# A nanobody against an RNA polymerase sigma subunit

The binder covers a mostly helical surface of an RNA polymerase sigma subunit from Actinomycetota, where exposed nonpolar side chains lie among glutamates and arginines. Every structure and binding outcome here is computed, and none has been measured.

Target sequence: MARRDPGSEGAEGFVRRLCVDHGDAVFGWALTRFGDRRDAEEVVAETMVRAWRGHAQFDPERGSERAWVFGIARNTAVDHFRRGRSHLRLVSDSEMSEEVVTDDSVERIAEATLVRDALEVVSDLHREVLVLAHYGGMTVQEIAARLGVPTGTVKSRLYYAMRSLRAALEERGILR

Starting nanobody: EVQLVESGGGLVQAGGSLRLSCVASGIDFDEFFMAWYRQPPGNERDWVATILGSLPFYADSVKGRFTVSRDNAKNTLYLQMNSLEPEDTATYYCWDYETGIWGQGTLVTVSS

Here is the predicted structure of the unmutated complex.
Amino acid sequence: MARRDPGSEGAEGFVRRLCVDHGDAVFGWALTRFGDRRDAEEVVAETMVRAWRGHAQFDPERGSERAWVFGIARNTAVDHFRRGRSHLRLVSDSEMSEEVVTDDSVERIAEATLVRDALEVVSDLHREVLVLAHYGGMTVQEIAARLGVPTGTVKSRLYYAMRSLRAALEERGILR
Amino acid sequence: EVQLVESGGGLVQAGGSLRLSCVASGIDFDEFFMAWYRQPPGNERDWVATILGSLPFYADSVKGRFTVSRDNAKNTLYLQMNSLEPEDTATYYCWDYETGIWGQGTLVTVSS
Repeated sequence: MARRDPGSEGAEGFVRRLCVDHGDAVFGWALTRFGDRRDAEEVVAETMVRAWRGHAQFDPERGSERAWVFGIARNTAVDHFRRGRSHLRLVSDSEMSEEVVTDDSVERIAEATLVRDALEVVSDLHREVLVLAHYGGMTVQEIAARLGVPTGTVKSRLYYAMRSLRAALEERGILR
Repeated sequence: EVQLVESGGGLVQAGGSLRLSCVASGIDFDEFFMAWYRQPPGNERDWVATILGSLPFYADSVKGRFTVSRDNAKNTLYLQMNSLEPEDTATYYCWDYETGIWGQGTLVTVSS
């Protein structure tokens, strides 16, 4: 009578499997971008909410499950940053030493925090394209489509935005 | 119109337990996605937990101590909070992903 198909595991079963197969990768990816575990945890949860909502649209014939989940994670990260839910923390030596796993992880998390702070001091126009590029991982073409502007405009904005970001990082002692 | 009403907050000693409720109206509870957030005094709102169907997600700070669950027949989201610590003191909010609507919040105070 009723037949089982790949979708018969339902949205919940699909998302549970995505958590097992990709959750740690999404978490690590988000952690490097936000520099805060609470942000990364929240991004994983919201990624899975969006994966549930869109599970019927996943087509294994058109792309890998990992690529599909990371497409969602990138958009989730952009939205997370924009909603102002990202945490600005002054990381103390004692807090870092208790939660740090490796020296490379410490430097990446610290740099991500400093980049996030620098993004708050650049112009709104520059921040917009930097957020889409950094948190969203978007190409010039994708940014142009998202913003409804020509690709040449995006290239120009990114050029000046990167210069502004570098200047802000140099003032904060991160770059030389 | 969507409304979310939290309740169950109060004063509790460290190590104690509380169960928060969030009653939802004006939404289809079977297909919606909800979360608990909290706002400590003088701080930003922090994500606490999300539930998708029966699949829960937790912030590391509450894992093993808090349990999120739902009762679709009562249109209610729950947060069972055990082994409470003073750091758990906050106003707790439920939030609906679909509409972006927040409840009014319920205050939890954990005394040492």

Numbering runs sequentially along each chain and follows no antibody scheme. All edits are to the binder. Each design is compared with the working design, the best so far, which at first is the starting nanobody.

1. What happens to predicted binding in the F33I variant? It likely goes down. In CDR1, F33 lies against the target's V49, W52 and R53, whereas with isoleucine the complex cannot be modelled reliably. Both residues are nonpolar, so shape may matter here, and a side chain that branches close to the backbone may fit poorly.

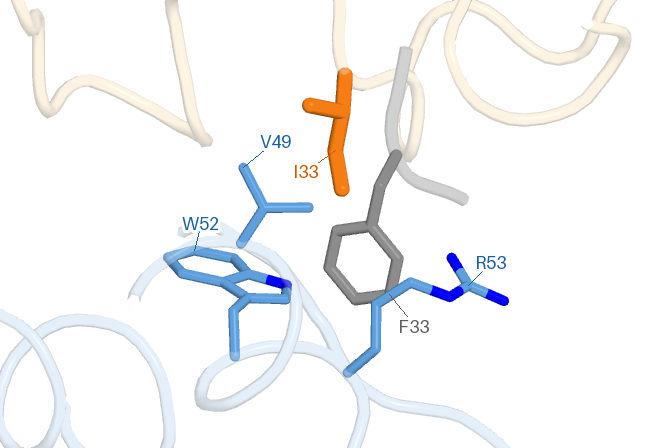
F33I beside the target's V49, W52 and R53, with the old side chain gray, the new one orange and target residues blue. In every panel, a dashed line is a polar contact in that particular model; the text follows the consensus of the predictions, so the two can differ.

2. Is F32Q/F57I predicted to strengthen or weaken binding? It is predicted to strengthen it, and this becomes the working design. CDR1 position 32 makes no lasting target contact before or after. In CDR2, F57 meets the target's C19, A45 and M48, while the smaller isoleucine keeps C19 and M48. The binder's D46 also loses a hydrogen bond to target H87. These contacts do not explain the gain, and neither edit can be credited alone.

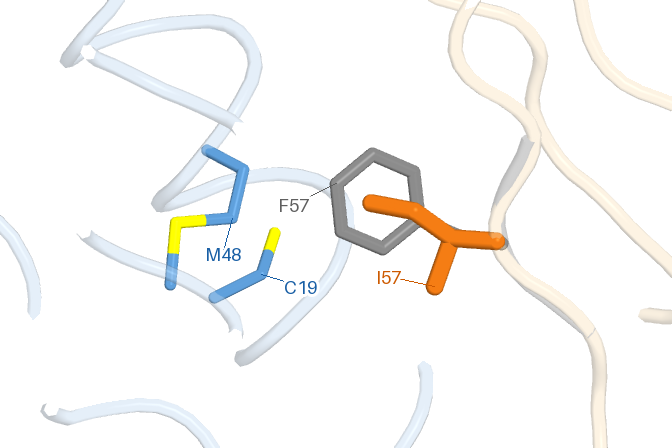
F57I near the target's C19 and M48, with the old binder overlaid on the new pose.

3. Is F33Q/L55N expected to be affinity-enhancing, affinity-reducing or affinity-neutral? Strongly affinity-reducing, in the prediction. F33 covers the patch around target V49, and CDR2's L55 rests against target E12, V15 and R16, its backbone hydrogen-bonding to E12. The variant has no dependable placement. Polar amides probably make poor substitutes at these nonpolar contacts, though either edit could be responsible.

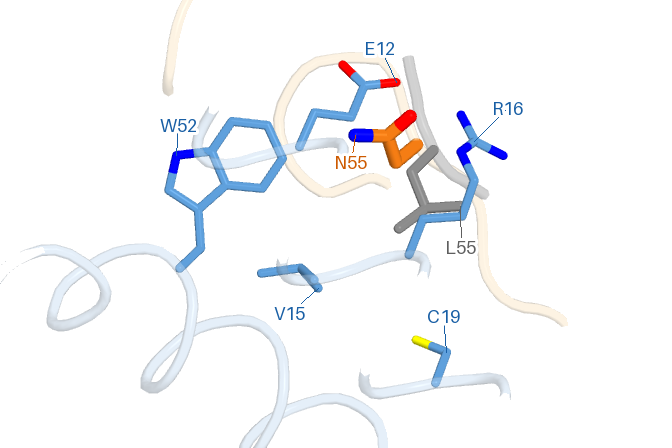
L55N overlaid on the earlier pose, with target E12, V15, R16, C19 and W52.

4. How does modelled binding respond to G53V/S54N? It likely falls sharply. In CDR2, G53 only grazes the target's E12 and W52, while S54 hydrogen-bonds to E12 through both backbone and side chain. No clear complex emerges after the edits. Valine may restrict a turn that glycine allows, or asparagine may misplace the hydrogen bond.

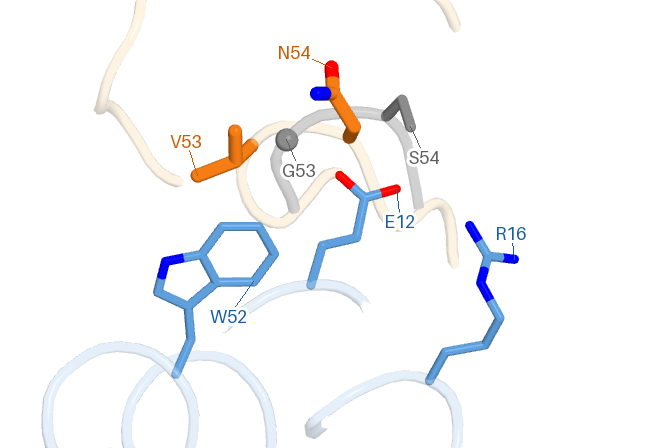
G53V/S54N overlaid on the earlier pose, with target E12, R16 and W52.

5. Should S54R strengthen or weaken predicted binding? It is predicted to weaken it greatly. Arginine might seem a natural partner for the target's E12, but serine's hydrogen bonds give way to an uncertain pose. The site probably needs a small donor held close to the loop, and the target's nearby R16 could repel an added positive charge.

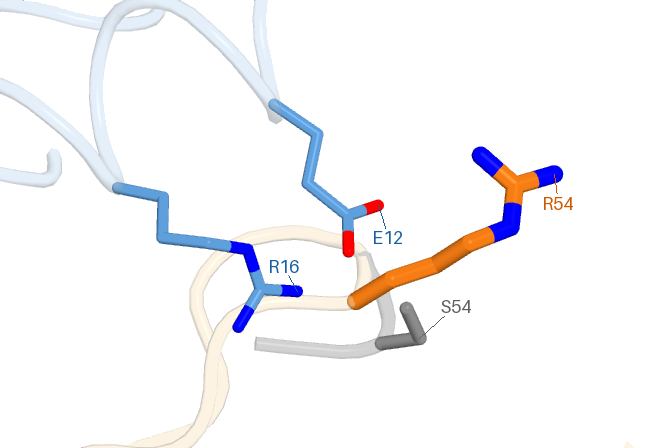
S54R overlaid on the earlier pose, with target E12 and R16.

6. Does L52F/L55I enhance, reduce or preserve computed affinity? It reduces it substantially. CDR2's L52 sits against the target's M48, V49 and W52, and L55 against its V15 and neighbours. Both replacements stay nonpolar, yet the binder finds no settled position. A bulkier ring at 52 or earlier branching at 55 may spoil a close fit.

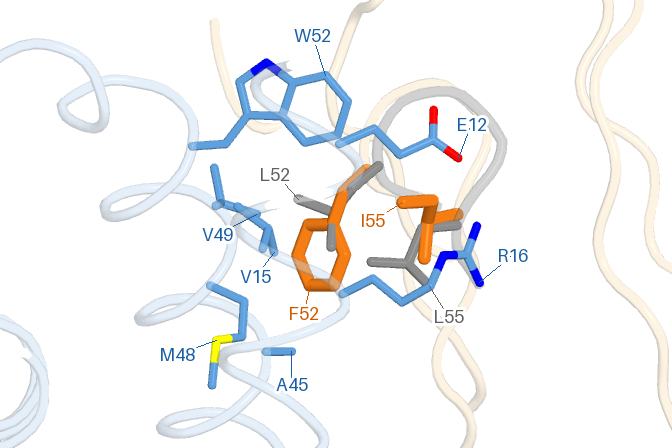
L52F/L55I overlaid on the earlier pose, with target E12, V15, R16, A45, M48, V49 and W52.

7. What becomes of predicted binding with L52P/E98R? It likely drops steeply, and the model offers no trustworthy interface. Proline shortens the side chain that reaches the target's M48, V49 and W52, and could distort CDR2. In CDR3, E98 only brushes target R53 in the working design, but arginine would put like charges together. Either change could do the damage.

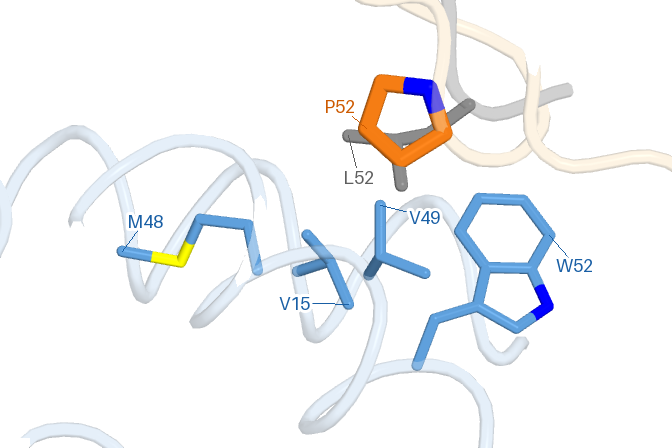
L52P overlaid on the earlier pose, with target V15, M48, V49 and W52.

8. Is F33L/E98D predicted to tighten or loosen binding? It is predicted to loosen it considerably, leaving the pose unresolved. Leucine replaces the ring lying on the target's V49, W52 and R53, and aspartate shortens the acidic side chain near that same arginine. Both edits preserve broad chemistry, and this design alone cannot separate their effects.

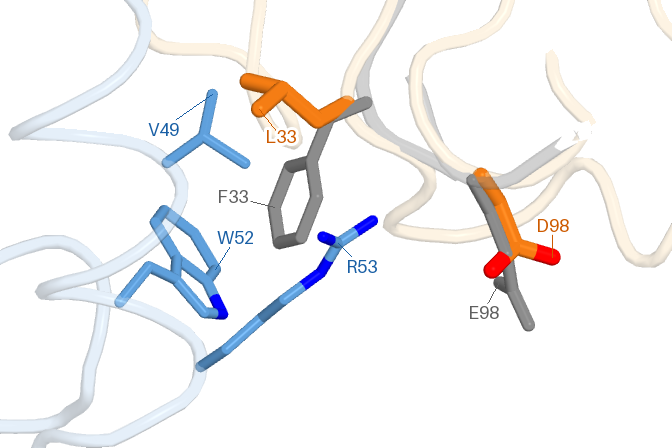
F33L/E98D overlaid on the earlier pose, with target V49, W52 and R53.

9. Which describes L52N in the model: affinity-enhancing, affinity-reducing or affinity-neutral? Markedly affinity-reducing. Leucine's contacts with the target's M48, V49 and W52 have no reliable counterpart in the variant. Asparagine is similar in size, so this single edit suggests that a polar amide is unwelcome on that greasy patch. Together with the phenylalanine and proline variants, it hints that both shape and nonpolar character matter.

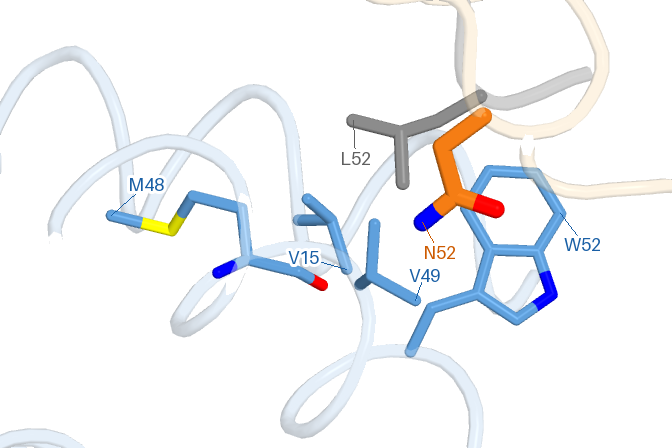
L52N overlaid on the earlier pose, with target V15, M48, V49 and W52.

10. Where does predicted binding go with F33Y/L55G? It likely goes far down, with no convincing arrangement of the chains. Tyrosine adds a hydroxyl to the ring beside the target's V49 and W52. Glycine removes the side chain that covers target V15 and R16, and may loosen the backbone that bonds to E12. Their separate costs are unknown.

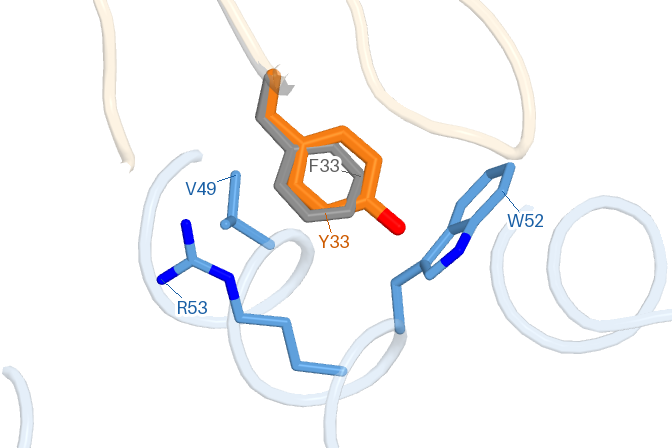
F33Y overlaid on the earlier pose, with target V49, W52 and R53.

11. Is E98D alone predicted to strengthen or weaken binding? It is predicted to strengthen it, and the edit joins the working design. Where glutamate made only glancing contact with the target's R53, aspartate forms a salt bridge. The shorter side chain apparently positions the charge better. This also points to F33L as the likely liability in design 8.

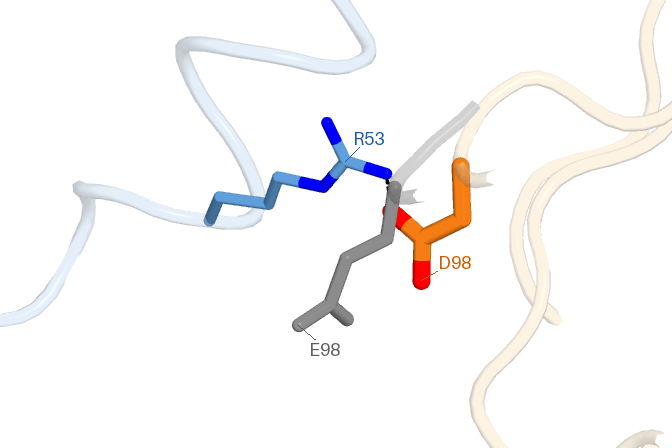
E98D beside the target's R53.

12. Is L55Q/Y97H computed to enhance affinity, reduce it or leave it unchanged? It is computed to reduce it heavily. L55 lies along the target's E12, V15 and R16, and CDR3's Y97 leans on its E46 and V49. The variant cannot be placed with assurance. Both replacements are more polar, which may weaken these packing contacts.

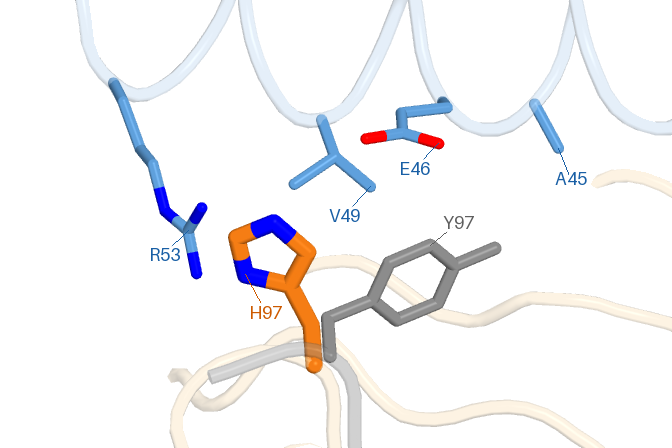
Y97H overlaid on the earlier pose, with target A45, E46, V49 and R53.

13. What happens to modelled binding with F33L/Y97I? It likely declines severely, and the interface becomes indeterminate. Both original rings touch the target's V49, and both give way to smaller aliphatic side chains that may cover it less well. Because F33L is already suspect, this says little about isoleucine at 97.

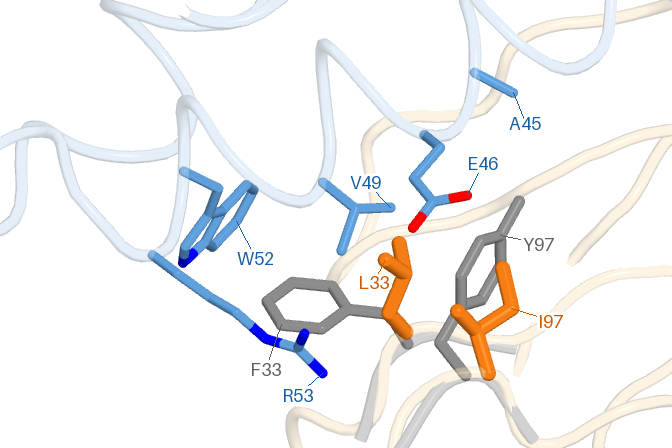
F33L/Y97I overlaid on the earlier pose, with target A45, E46, V49, W52 and R53.

14. Would T50H/Y97S strengthen or weaken predicted binding? It is predicted to weaken it by a wide margin, with no well-defined complex. CDR2's T50 skims the target's A45 and V49, where histidine may be too large. Serine at 97 gives up the ring that meets target E46 and V49. Crowding, lost packing or both could account for the result.

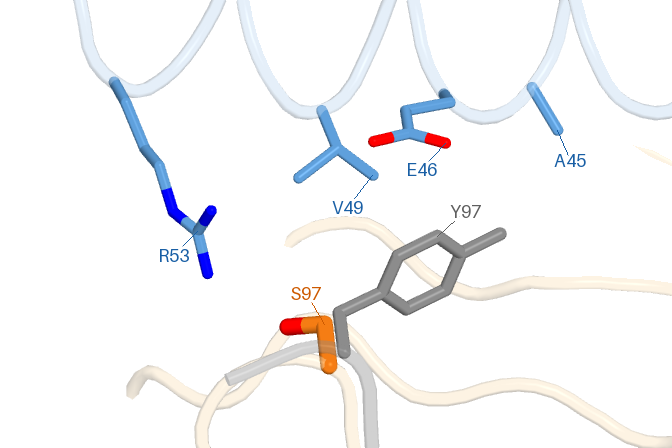
Y97S overlaid on the earlier pose, with target A45, E46, V49 and R53.

15. Is S54T/Y97L predicted to be affinity-enhancing, affinity-reducing or affinity-neutral? Strongly affinity-reducing, with the binder's position in doubt. Threonine keeps a hydroxyl, but its methyl group may disturb serine's hydrogen-bond geometry with the target's E12. Leucine lacks tyrosine's broad face against target E46 and V49. Every replacement of Y97 fares badly, though always alongside another edit.

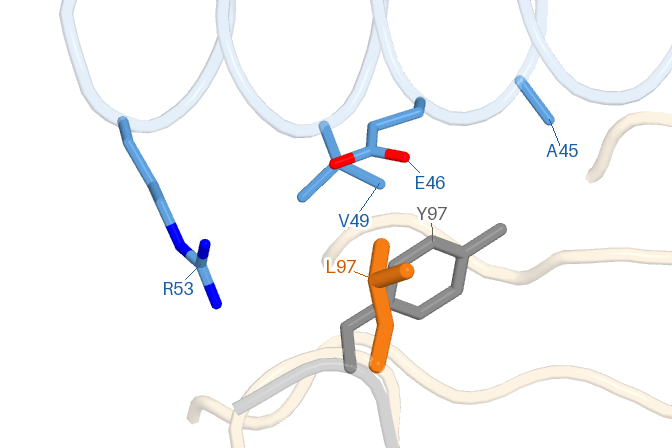
Y97L overlaid on the earlier pose, with target A45, E46, V49 and R53.

16. How does predicted binding change with F33P/L55M? It likely goes up, and both edits enter the working design. Proline keeps contact with the target's V49 and W52 but not R53, which now hydrogen-bonds to the backbone of binder Y97. Methionine retains leucine's contacts, including the backbone bond to target E12, and also reaches C19. Position 33 evidently need not be aromatic. Proline may steady CDR1 while flexible methionine extends the packing, but neither edit is tested alone.

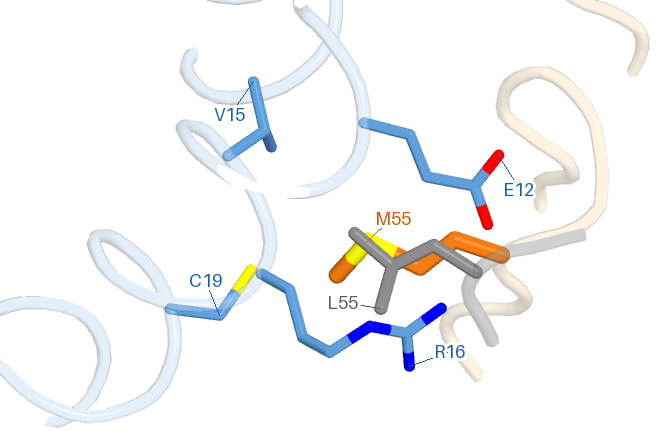
L55M among the target's E12, V15, R16 and C19.

17. Is E31D/A59F predicted to strengthen or weaken binding? It is predicted to weaken it, so the working design stands. CDR1's E31 rests against the target's W52, which the shorter aspartate hardly reaches. In CDR2, A59 has only slight contact with target E41, whereas phenylalanine presses against R38 and E41. The lost tryptophan contact may be costly, or a nonpolar ring may suit those charged neighbours poorly.

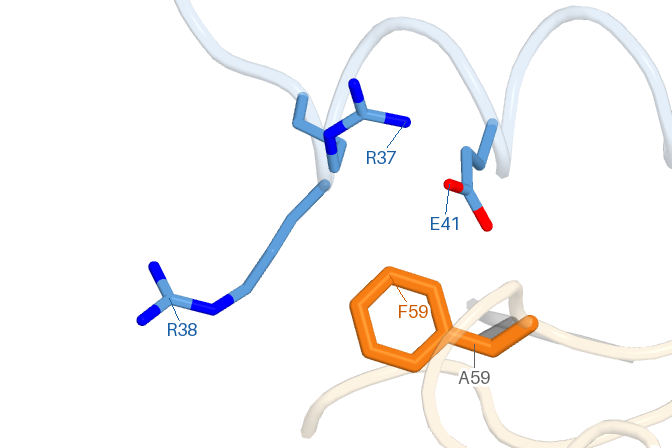
A59F near the target's R37, R38 and E41.

The best design overall is design 16, carrying F32Q, F33P, L55M, F57I and E98D. Its interface is modelled with confidence, and its predicted binding is far better than that of the starting nanobody.

Final nanobody: EVQLVESGGGLVQAGGSLRLSCVASGIDFDEQPMAWYRQPPGNERDWVATILGSMPIYADSVKGRFTVSRDNAKNTLYLQMNSLEPEDTATYYCWDYDTGIWGQGTLVTVSS

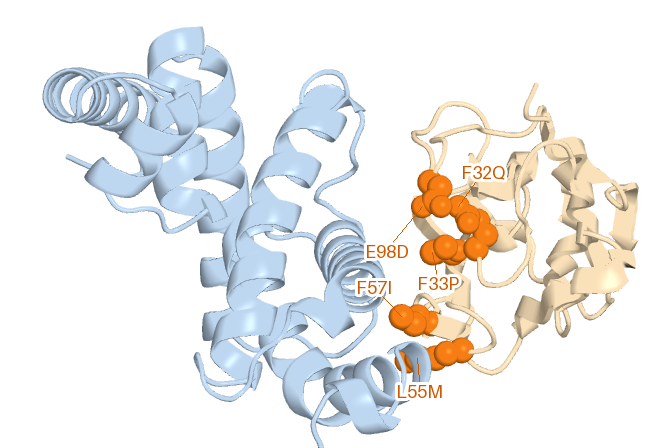
The final complex, with the target pale blue, the binder pale orange and side chains that differ from the start as orange spheres.

The predictions favor closely fitted nonpolar side chains over the target's M48, V49 and W52: leucine at binder position 52, proline at 33, isoleucine at 57 and tyrosine at 97, with E31 also reaching the tryptophan. Toward target V15 and C19 they favor a long, flexible nonpolar residue at 55, here methionine. Support for P33, M55 and I57 comes from paired edits.

Around this core, the models favor a small serine at 54 for target E12 and a short acidic residue at 98 for target R53. The framework adds contacts that no edit tests directly: binder Y37 and W47 meet target E42, while binder D46 and D60 form salt bridges with target R38 and R37, respectively.

The clearest things to avoid, on these predictions, are asparagine at 52, arginine at 54 and isoleucine at 33. Paired edits also caution against leucine at 33, polar or shortened side chains at 55, replacing Y97, and added bulk at 50, 52, 53 or 59.